Researcher: The target is an ASCH domain-containing protein from Streptomyces: MNAPSLYFHPDYLDAVRAGRKTTTVRFRDPVEVGPVSLVFESDEEVALPGVVTRLTGTTVDGLTEADARADGFRDLAELHDRLRYHYPDIEPADRITIVHFRPVA

The starting binder is a nanobody: EVQLVESGGGLVQPGGSLRLSCAASGFTFSSYPMSWVRQAPGKGLEWVATISSRGKYTDYVDSVQGRFTISRDNAKKSLYLQMNSLRAEDTAVYYCARRKYHGSSSYGHFDKRGQGTLVTVSS

Computed backbone of the complex, before any changes:
């Protein structure tokens, strides 16, 4: 029985492994609390066991500098730029989920 | 090979109902969130709804909230969209999509393997 997959851009692998990225922001992509496979899509597709520990609902314009740092970014501007890269149609009032997670040993 | 095959579209009057189905094969269906997207004539793709991998959570575009219900049967590798209180603006080709989020692009991108199923809402 396979754990659900939580997919990440491969650029985030190092930050996740290092504990610098402990959240991911999702739009139109409901996620469940519990065990997951953290999958980093590259030619080799790296997967780490993980767990989603908590979900927080907010809007894009409700994101904070602390949220950006937990997401592995320098500041809120960088987080917003990456959201538009991942979700080109996203708007400030759109509802998003902050997914709290960690890899497991 | 990943395959997604949509069915259940047709012609229906305003206020009517339809149930769309999507048969999935070639991947571990229960490991992925799944979405419905649609394309109205002359328009771009519009996200309609997403359901989480085990089906516990759903999310909908505001214009269909309360009228459409996304569901899945992981044992049958099937995704469904129950559409009630249909309106003319719901007319579109509906596509079943496997949602992969890895930052390569989620802009209108999803794994789409069928030709879609046409829903026409007209008097």
């Amino acid at each position: 029985m396979n754990a659900p997959s939580l997919y990440f851009h491969p650029d985030y692998l190092d930050a996740v492994r290092a504990g610098r990225k402990t959240t991911t922001v999702r739009f139109r992509d409901p996620v469940e609390v519990g065990p997951v496979s953290l999958v980093f899509e590259s030619d080799e597709e790296v997967a780490l066991p993980g767990v989603v520990t908590r979900l927080t609902g907010t809007t894009v314009d409700g994101l904070t500098e602390a949220d950006a740092r937990a997401d592995g970014f320098r500041d809120l501007a960088e987080l917003h730029d990456r959201l538009r890269y991942h979700y080109p149609d996203i708007e400030p009032a759109d509802r998003i989920t902050i997914v709290h997670f960690r890899p497991v040993a | 090979e990943v395959q997604l095959v949509e069915s259940g579209g047709g012609l229906v009057q305003p206020g009517g109902s339809l149930r769309l189905s999507c048969a999935a094969s070639g991947f571990t269906f229960s490991s992925y969130p799944m979405s419905w997207v649609r394309q109205a004539p002359g328009k771009g793709l519009e996200w309609v709804a997403t359901i989480s991998s085990r089906g516990k959570y759903t999310d909908y575009v505001d214009s269909v909230q309360g009228r459409f219900t996304i569901s899945r049967d992981n044992a049958k590798k099937s995704l469904y969209l129950q559409m009630n209180s249909l309106r003319a603006e719901d007319t579109a080709v509906y596509y079943c999509a496997r949602r992969k989020y890895h930052g390569s692009s989620s802009y209108g991108h999803f794994d789409k393997r069928g030709q879609g199923t046409l829903v026409t809402v007209s008097s």

Where does it sit?

Modeller: With each chain numbered sequentially, CDR1 meets target Ser5 and Tyr7, CDR2 follows the target loop from Arg28 to Glu32, and CDR3 reaches toward target His86. All structures and binding effects here are computed rather than measured, and could be wrong.

Researcher: The first step makes Tyr32→Asp and His102→Tyr in the binder. Tyr32 hydrogen-bonds to and lies against target Tyr7, while His102 grazes target Tyr7, Phe8, His9 and Glu41. Is the pair worth keeping?

Modeller: Yes, predicted binding improves, and this becomes the parent, the design that later edits build on. Asp32 keeps both interactions with target Tyr7, and Tyr102 rests against target His86. The larger ring may help, but the pose also shifts, and neither edit is isolated.

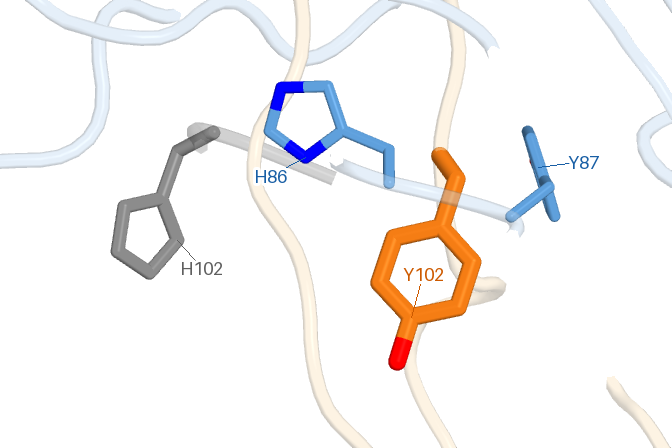
His102→Tyr near target His86 and Tyr87, with the old side chain gray, the new one orange and target residues blue. Throughout, dashed lines are the polar contacts of just the one model drawn; the text follows the consensus of the predictions, so the two can differ.

Researcher: Are Gly55→Lys, Ser105→Thr and Tyr107→Thr together harmful or helpful? Gly55's backbone bonds to target Glu32, Ser105 brushes target Arg26, and Tyr107 leans on target His86.

Modeller: Very harmful, by prediction. No reliable pose emerges, so contacts cannot show which edit is responsible.

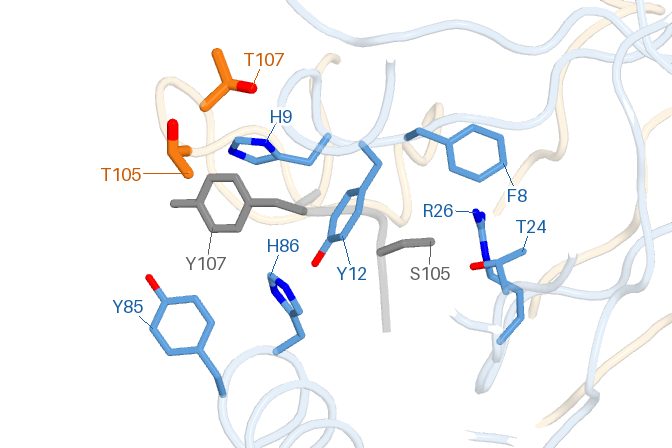
Ser105→Thr and Tyr107→Thr laid onto the parent's pose, near target Arg26 and His86.

Researcher: Does Asp32→Tyr with Ser106→Gly retain less affinity than the parent? Asp32 bonds to target Tyr7, and Ser106 just reaches target Arg26.

Modeller: Yes, far less is predicted, and the binder's placement is uncertain. Tyrosine was accommodated at the start, so perhaps it suits the shifted pose poorly, or glycine loosens CDR3.

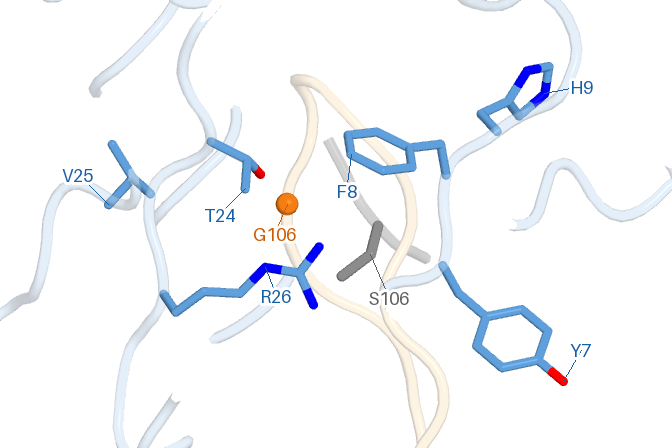
Ser106→Gly with target Tyr7, His9 and Arg26.

Researcher: Would Gly55→Tyr alone be worth adopting, where the backbone bonds to target Glu32?

Modeller: No, modelled binding declines, with no dependable pose. Glycine allows backbone angles that other residues resist, and this CDR2 turn may need them to cradle the glutamate.

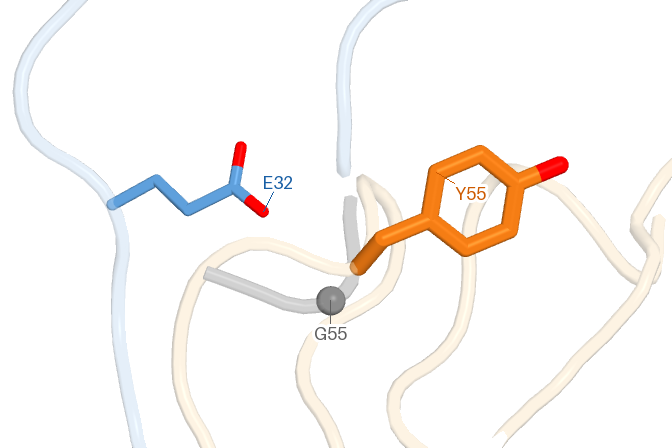
Gly55→Tyr beside target Glu32.

Researcher: Does Tyr101→His harm or help the complex? The tyrosine only skims target Phe27, Asp29 and Tyr87.

Modeller: It is predicted to help, and joins the parent. His101 settles against target Tyr7, where the smaller ring may fit more readily. Binder Tyr57 gains contact with target Leu55, and binder Asp62 a salt bridge to target Arg95, though some packing on target Asn2 and Pro4 goes.

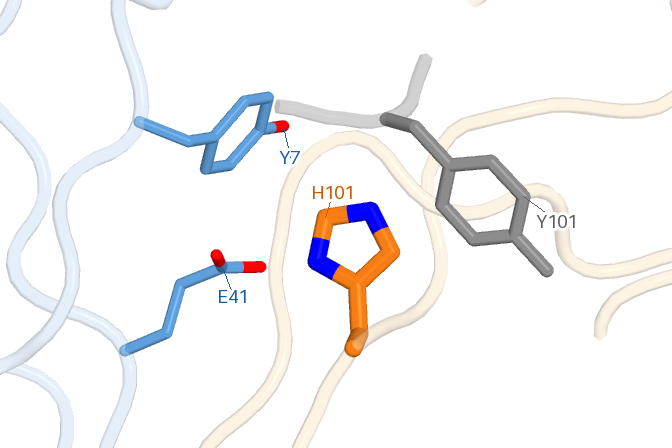
Tyr101→His near target Tyr7 and Glu41, with the old binder laid onto the new pose.

Researcher: Tyr107 lies against target His86, while His109 has no lasting contact. Does Tyr107→Thr with His109→Ala cost affinity?

Modeller: No, expected affinity is about the same, and the parent stays. Neither new residue holds the target steadily, and contacts elsewhere are both gained and lost. The ring at 107 seems dispensable here.

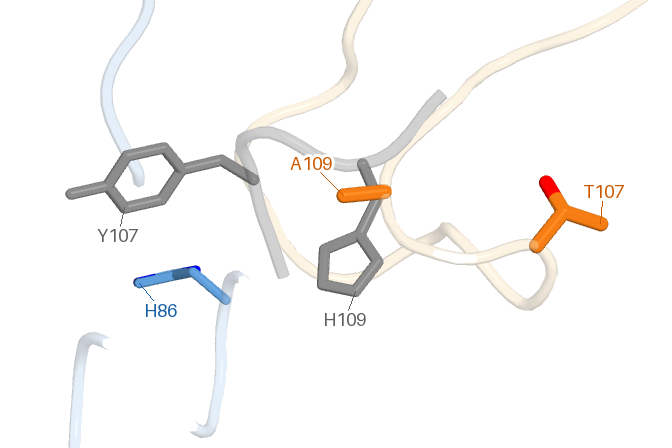
Tyr107→Thr and His109→Ala with target His86, the old binder overlaid on the new pose.

Researcher: Ser105 now touches target His9. Is Ser105→Gly worth keeping?

Modeller: Not especially; predicted binding barely changes, so it is set aside. Glycine gives up that contact, which apparently contributes little, while binder Thr28 picks up target Asn2.

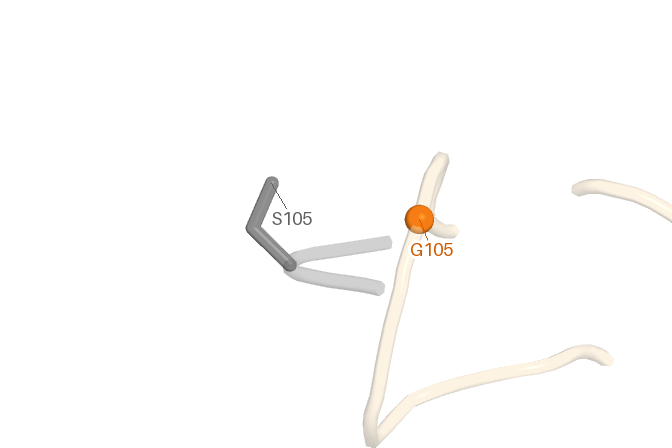
Ser105→Gly, with the old binder laid onto the new pose.

Researcher: Asp32 bonds to target Tyr7, and Thr50 bonds to the backbone of target Arg28 while touching Pro30. Are Asp32→Val and Thr50→His harmful or helpful?

Modeller: Severely harmful in the prediction, leaving no trustworthy pose. Valine's side chain cannot hydrogen-bond, and histidine may crowd the target loop. Either could explain it.

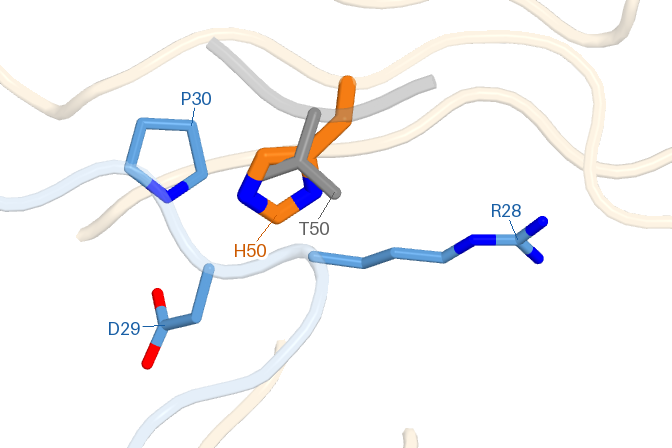
Thr50→His beside target Arg28, Asp29 and Pro30.

Researcher: Ser53 lightly touches target Pro4 and Glu32. Does the Ser53→Arg variant retain less affinity?

Modeller: Yes, much less is expected, and no clear pose forms. A nearby glutamate might seem inviting for arginine, but there is probably too little room.

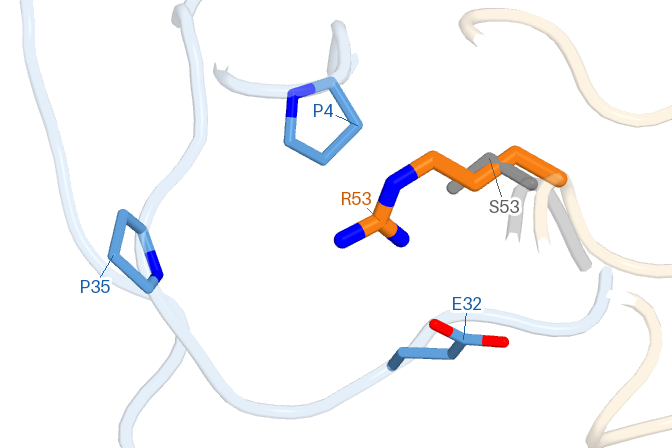
Ser53→Arg near target Pro4, Glu32 and Pro35.

Researcher: This step combines Ser31→Thr, Arg54→Lys and Lys100→Arg. Ser31 bonds to the target backbone at Ala3 and Ser5, Arg54 engages target Asn2, Pro4 and Glu32, and Lys100 grazes target Glu41. Is it worth adopting?

Modeller: No, computed binding declines. Thr31 loses the Ala3 bond, Lys54 preserves arginine's contacts, and Arg100 adds a bond to target Tyr7 and salt bridges to target Glu41 and Glu45. These contacts do not readily explain the decline.

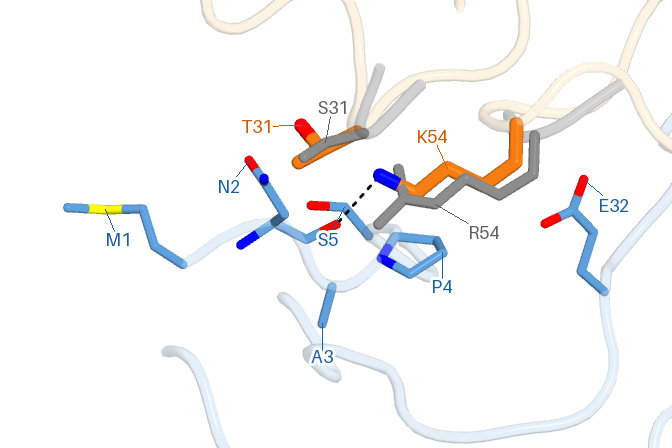
Arg54→Lys and Ser31→Thr with target Asn2, Ala3, Pro4, Ser5 and Glu32.

Researcher: Do Lys56→Leu, Ser106→Gly and Tyr107→Thr harm or help? Lys56 lies along target Glu32 and bonds to it by backbone, Ser106 has no steady partner, and Tyr107 touches target His86.

Modeller: Neither; the prediction is roughly neutral, and the parent stands. Leu56 keeps both Glu32 interactions, suggesting that lysine's charge is unnecessary. Gly106 and Thr107 bond through their backbones to target His86.

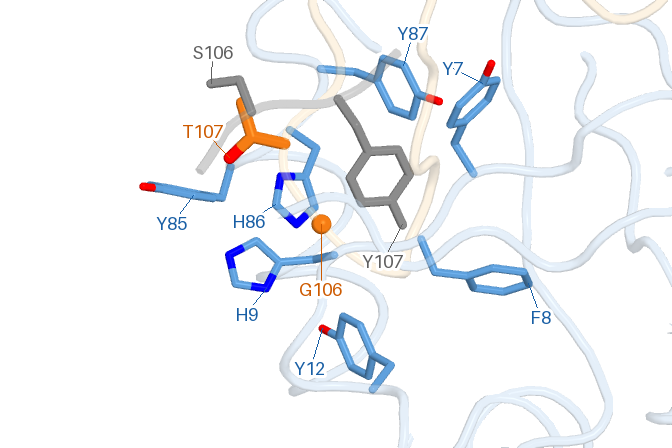
Tyr107→Thr and Ser106→Gly near target His9, Tyr85 and His86.

Researcher: Gly55→Arg puts a positive charge where the backbone bonds to target Glu32. Does it retain less affinity?

Modeller: Yes, predicted affinity falls sharply, without a credible pose. Lysine, tyrosine and arginine here all accompany losses, which points to shape or backbone geometry mattering more than charge.

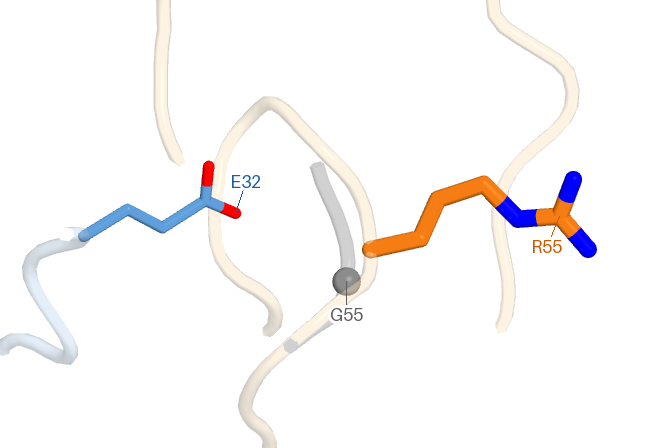
Gly55→Arg beside target Glu32.

Researcher: Would Thr50→Gln, Arg54→Tyr and Tyr107→Leu be worth keeping? On the target, Thr50 holds Arg28 and Pro30, Arg54 meets Asn2, Pro4 and Glu32, and Tyr107 touches His86.

Modeller: No, binding is predicted to weaken. Tyr54 maintains the same contacts and Leu107 merely brushes target Tyr85. Gln50 still packs but loses the bond to Arg28's backbone, a plausible cause that this step does not isolate.

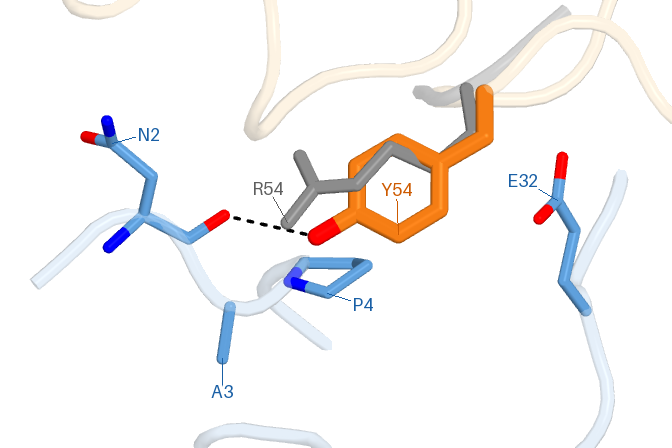
Arg54→Tyr with target Asn2, Pro4 and Glu32.

Researcher: Is Arg54→Lys with Asp59→Gln harmful or helpful? Arg54 has those same partners, while Asp59 rests on target Pro30 and forms a salt bridge with target Arg95.

Modeller: Strongly harmful, as modelled, with the pose unresolved. Since Lys54 preserved its contacts earlier, suspicion falls on removing the negative charge facing Arg95.

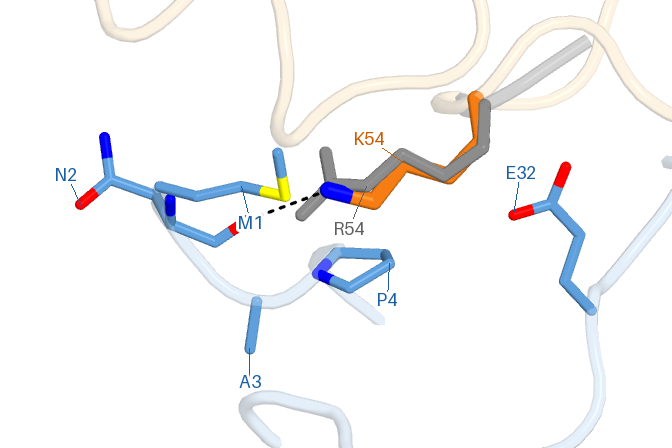
Arg54→Lys near target Asn2, Pro4 and Glu32.

Researcher: Now Arg54→Lys comes with Tyr57→Asn and Ser105→Gly. On the target, Arg54 still meets Asn2, Pro4 and Glu32, Tyr57 covers Val31, Glu32 and Leu55, and Ser105 touches His9. Does this variant retain less affinity?

Modeller: No, it is predicted to hold more, and all three edits enter the parent. Asn57 bonds to the backbone of target Val31, Lys54 keeps its partners, and Gly105 skims target Tyr85 and His86. Binder Tyr102 also gains target Pro10 and Glu41. Trading ring packing for a hydrogen bond may help, though the credit belongs to the set.

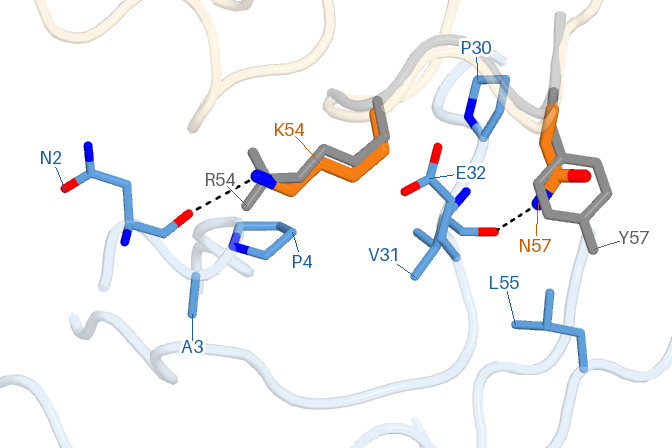
Arg54→Lys and Tyr57→Asn with target Pro4, Val31, Glu32 and Leu55.

Researcher: Pro33 hardly reaches target Asp29. Is Pro33→Ala worth adopting?

Modeller: Yes, computed binding improves, and the edit is carried forward. Ala33 only grazes target Asp29 and Pro30, so its contacts explain little. Removing proline's ring may let neighbouring residues settle better.

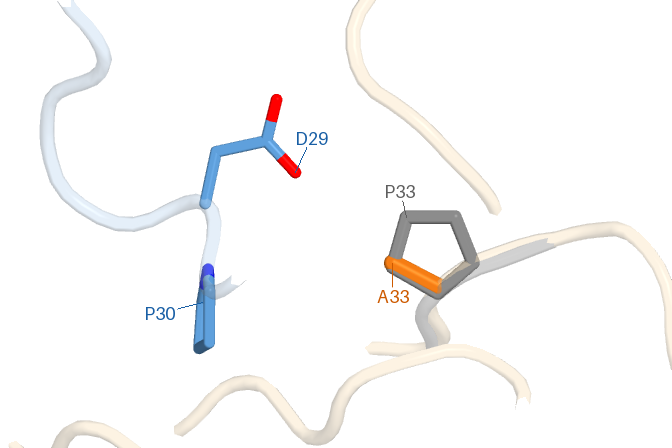
Pro33→Ala beside target Asp29 and Pro30.

Researcher: Tyr102 now nestles among target Tyr7, Phe8, Arg26 and Tyr87, bonding to Asp29 and Tyr87 and, through its backbone, to Glu41. Is Tyr102→Met harmful or helpful?

Modeller: Neither; it is predicted to be roughly neutral, and the parent keeps tyrosine. Met102 retains only the backbone bond to Glu41. The ring's contacts apparently count for less than their appearance suggests.

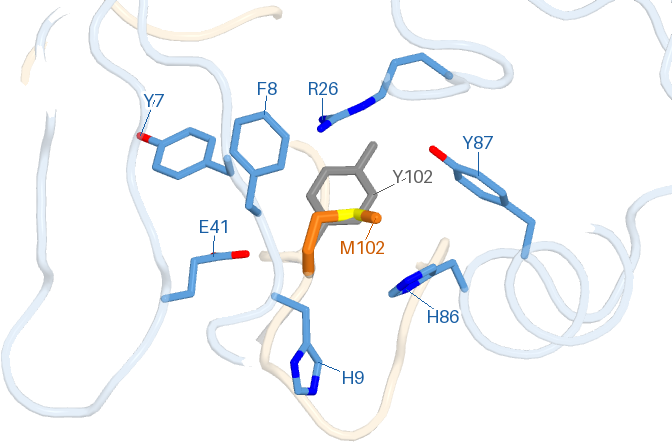
Tyr102→Met among target Tyr7, Phe8, Arg26, Glu41 and Tyr87.

Researcher: Do Lys100→Arg, Ser106→Gly and Gly108→Leu leave less affinity? Lys100 bonds to target Phe27's backbone and lies against Arg28, Ser106 has no stable contact, and Gly108 brushes target His86.

Modeller: Yes, less is predicted. Only faint target contacts remain: Arg100 with Glu41, Gly106 with Pro88 and Leu108 with Arg28. Binder Tyr107 also stops packing against target His9 and His86, so CDR3 may be displaced.

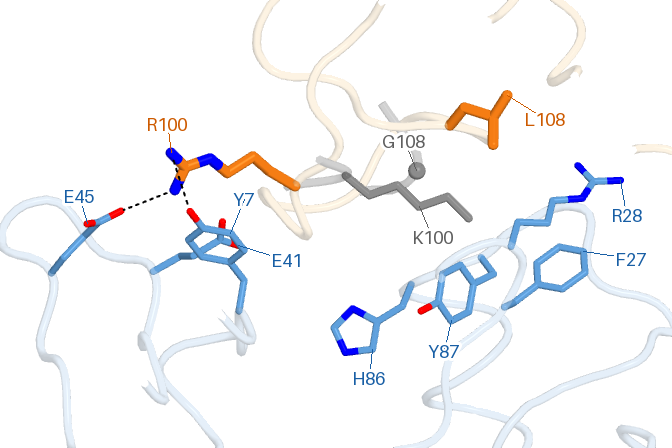
Lys100→Arg and Gly108→Leu near target Phe27, Arg28, Glu41 and His86.

Researcher: Which design comes out best overall?

Modeller: The one carrying Tyr32→Asp, Pro33→Ala, Arg54→Lys, Tyr57→Asn, Tyr101→His, His102→Tyr and Ser105→Gly. It is predicted to bind far better than the start, with a confidently modelled interface: EVQLVESGGGLVQPGGSLRLSCAASGFTFSSDAMSWVRQAPGKGLEWVATISSKGKNTDYVDSVQGRFTISRDNAKKSLYLQMNSLRAEDTAVYYCARRKHYGSGSYGHFDKRGQGTLVTVSS

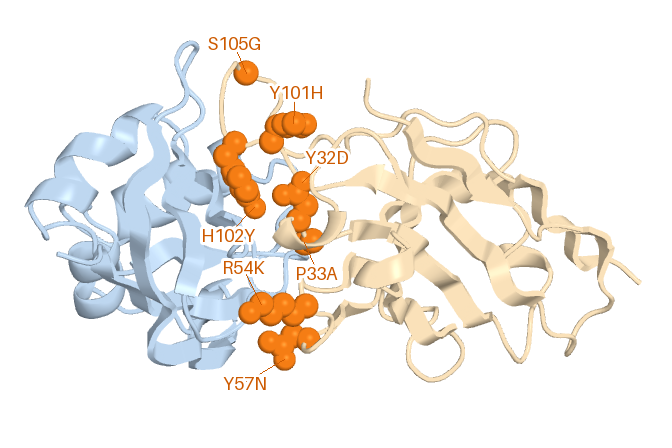
The final complex, with the target pale blue, the binder pale orange and side chains that differ from the start as orange spheres.

Researcher: What does this target want from a binder?

Modeller: The predictions favor a compact CDR2 fitted to the target's Arg28 to Glu32 loop. That means a small Ser53, a Gly55 whose backbone joins its neighbours in holding Glu32, and probably the short polar Thr50 and Asn57, which bond to target backbone. They also favor acidic binder residues at 59 and 62 opposite target Arg95. In CDR1, Ser31 bonds to the target's N-terminal backbone, Asp32 offers a hydrogen bond to target Tyr7, and alanine is preferred to proline at 33.

In CDR3, histidine is favored over tyrosine at 101, binder residues 101 to 103 hold target Glu41, and Lys100 reaches target Phe27. Binder positions 56, 102, 105 and 107 appear more tolerant. The predictions argue against bulk at 53 and 55 and, less certainly because those edits came in groups, against larger residues at 50, a neutral residue at 59 and arginine at 100.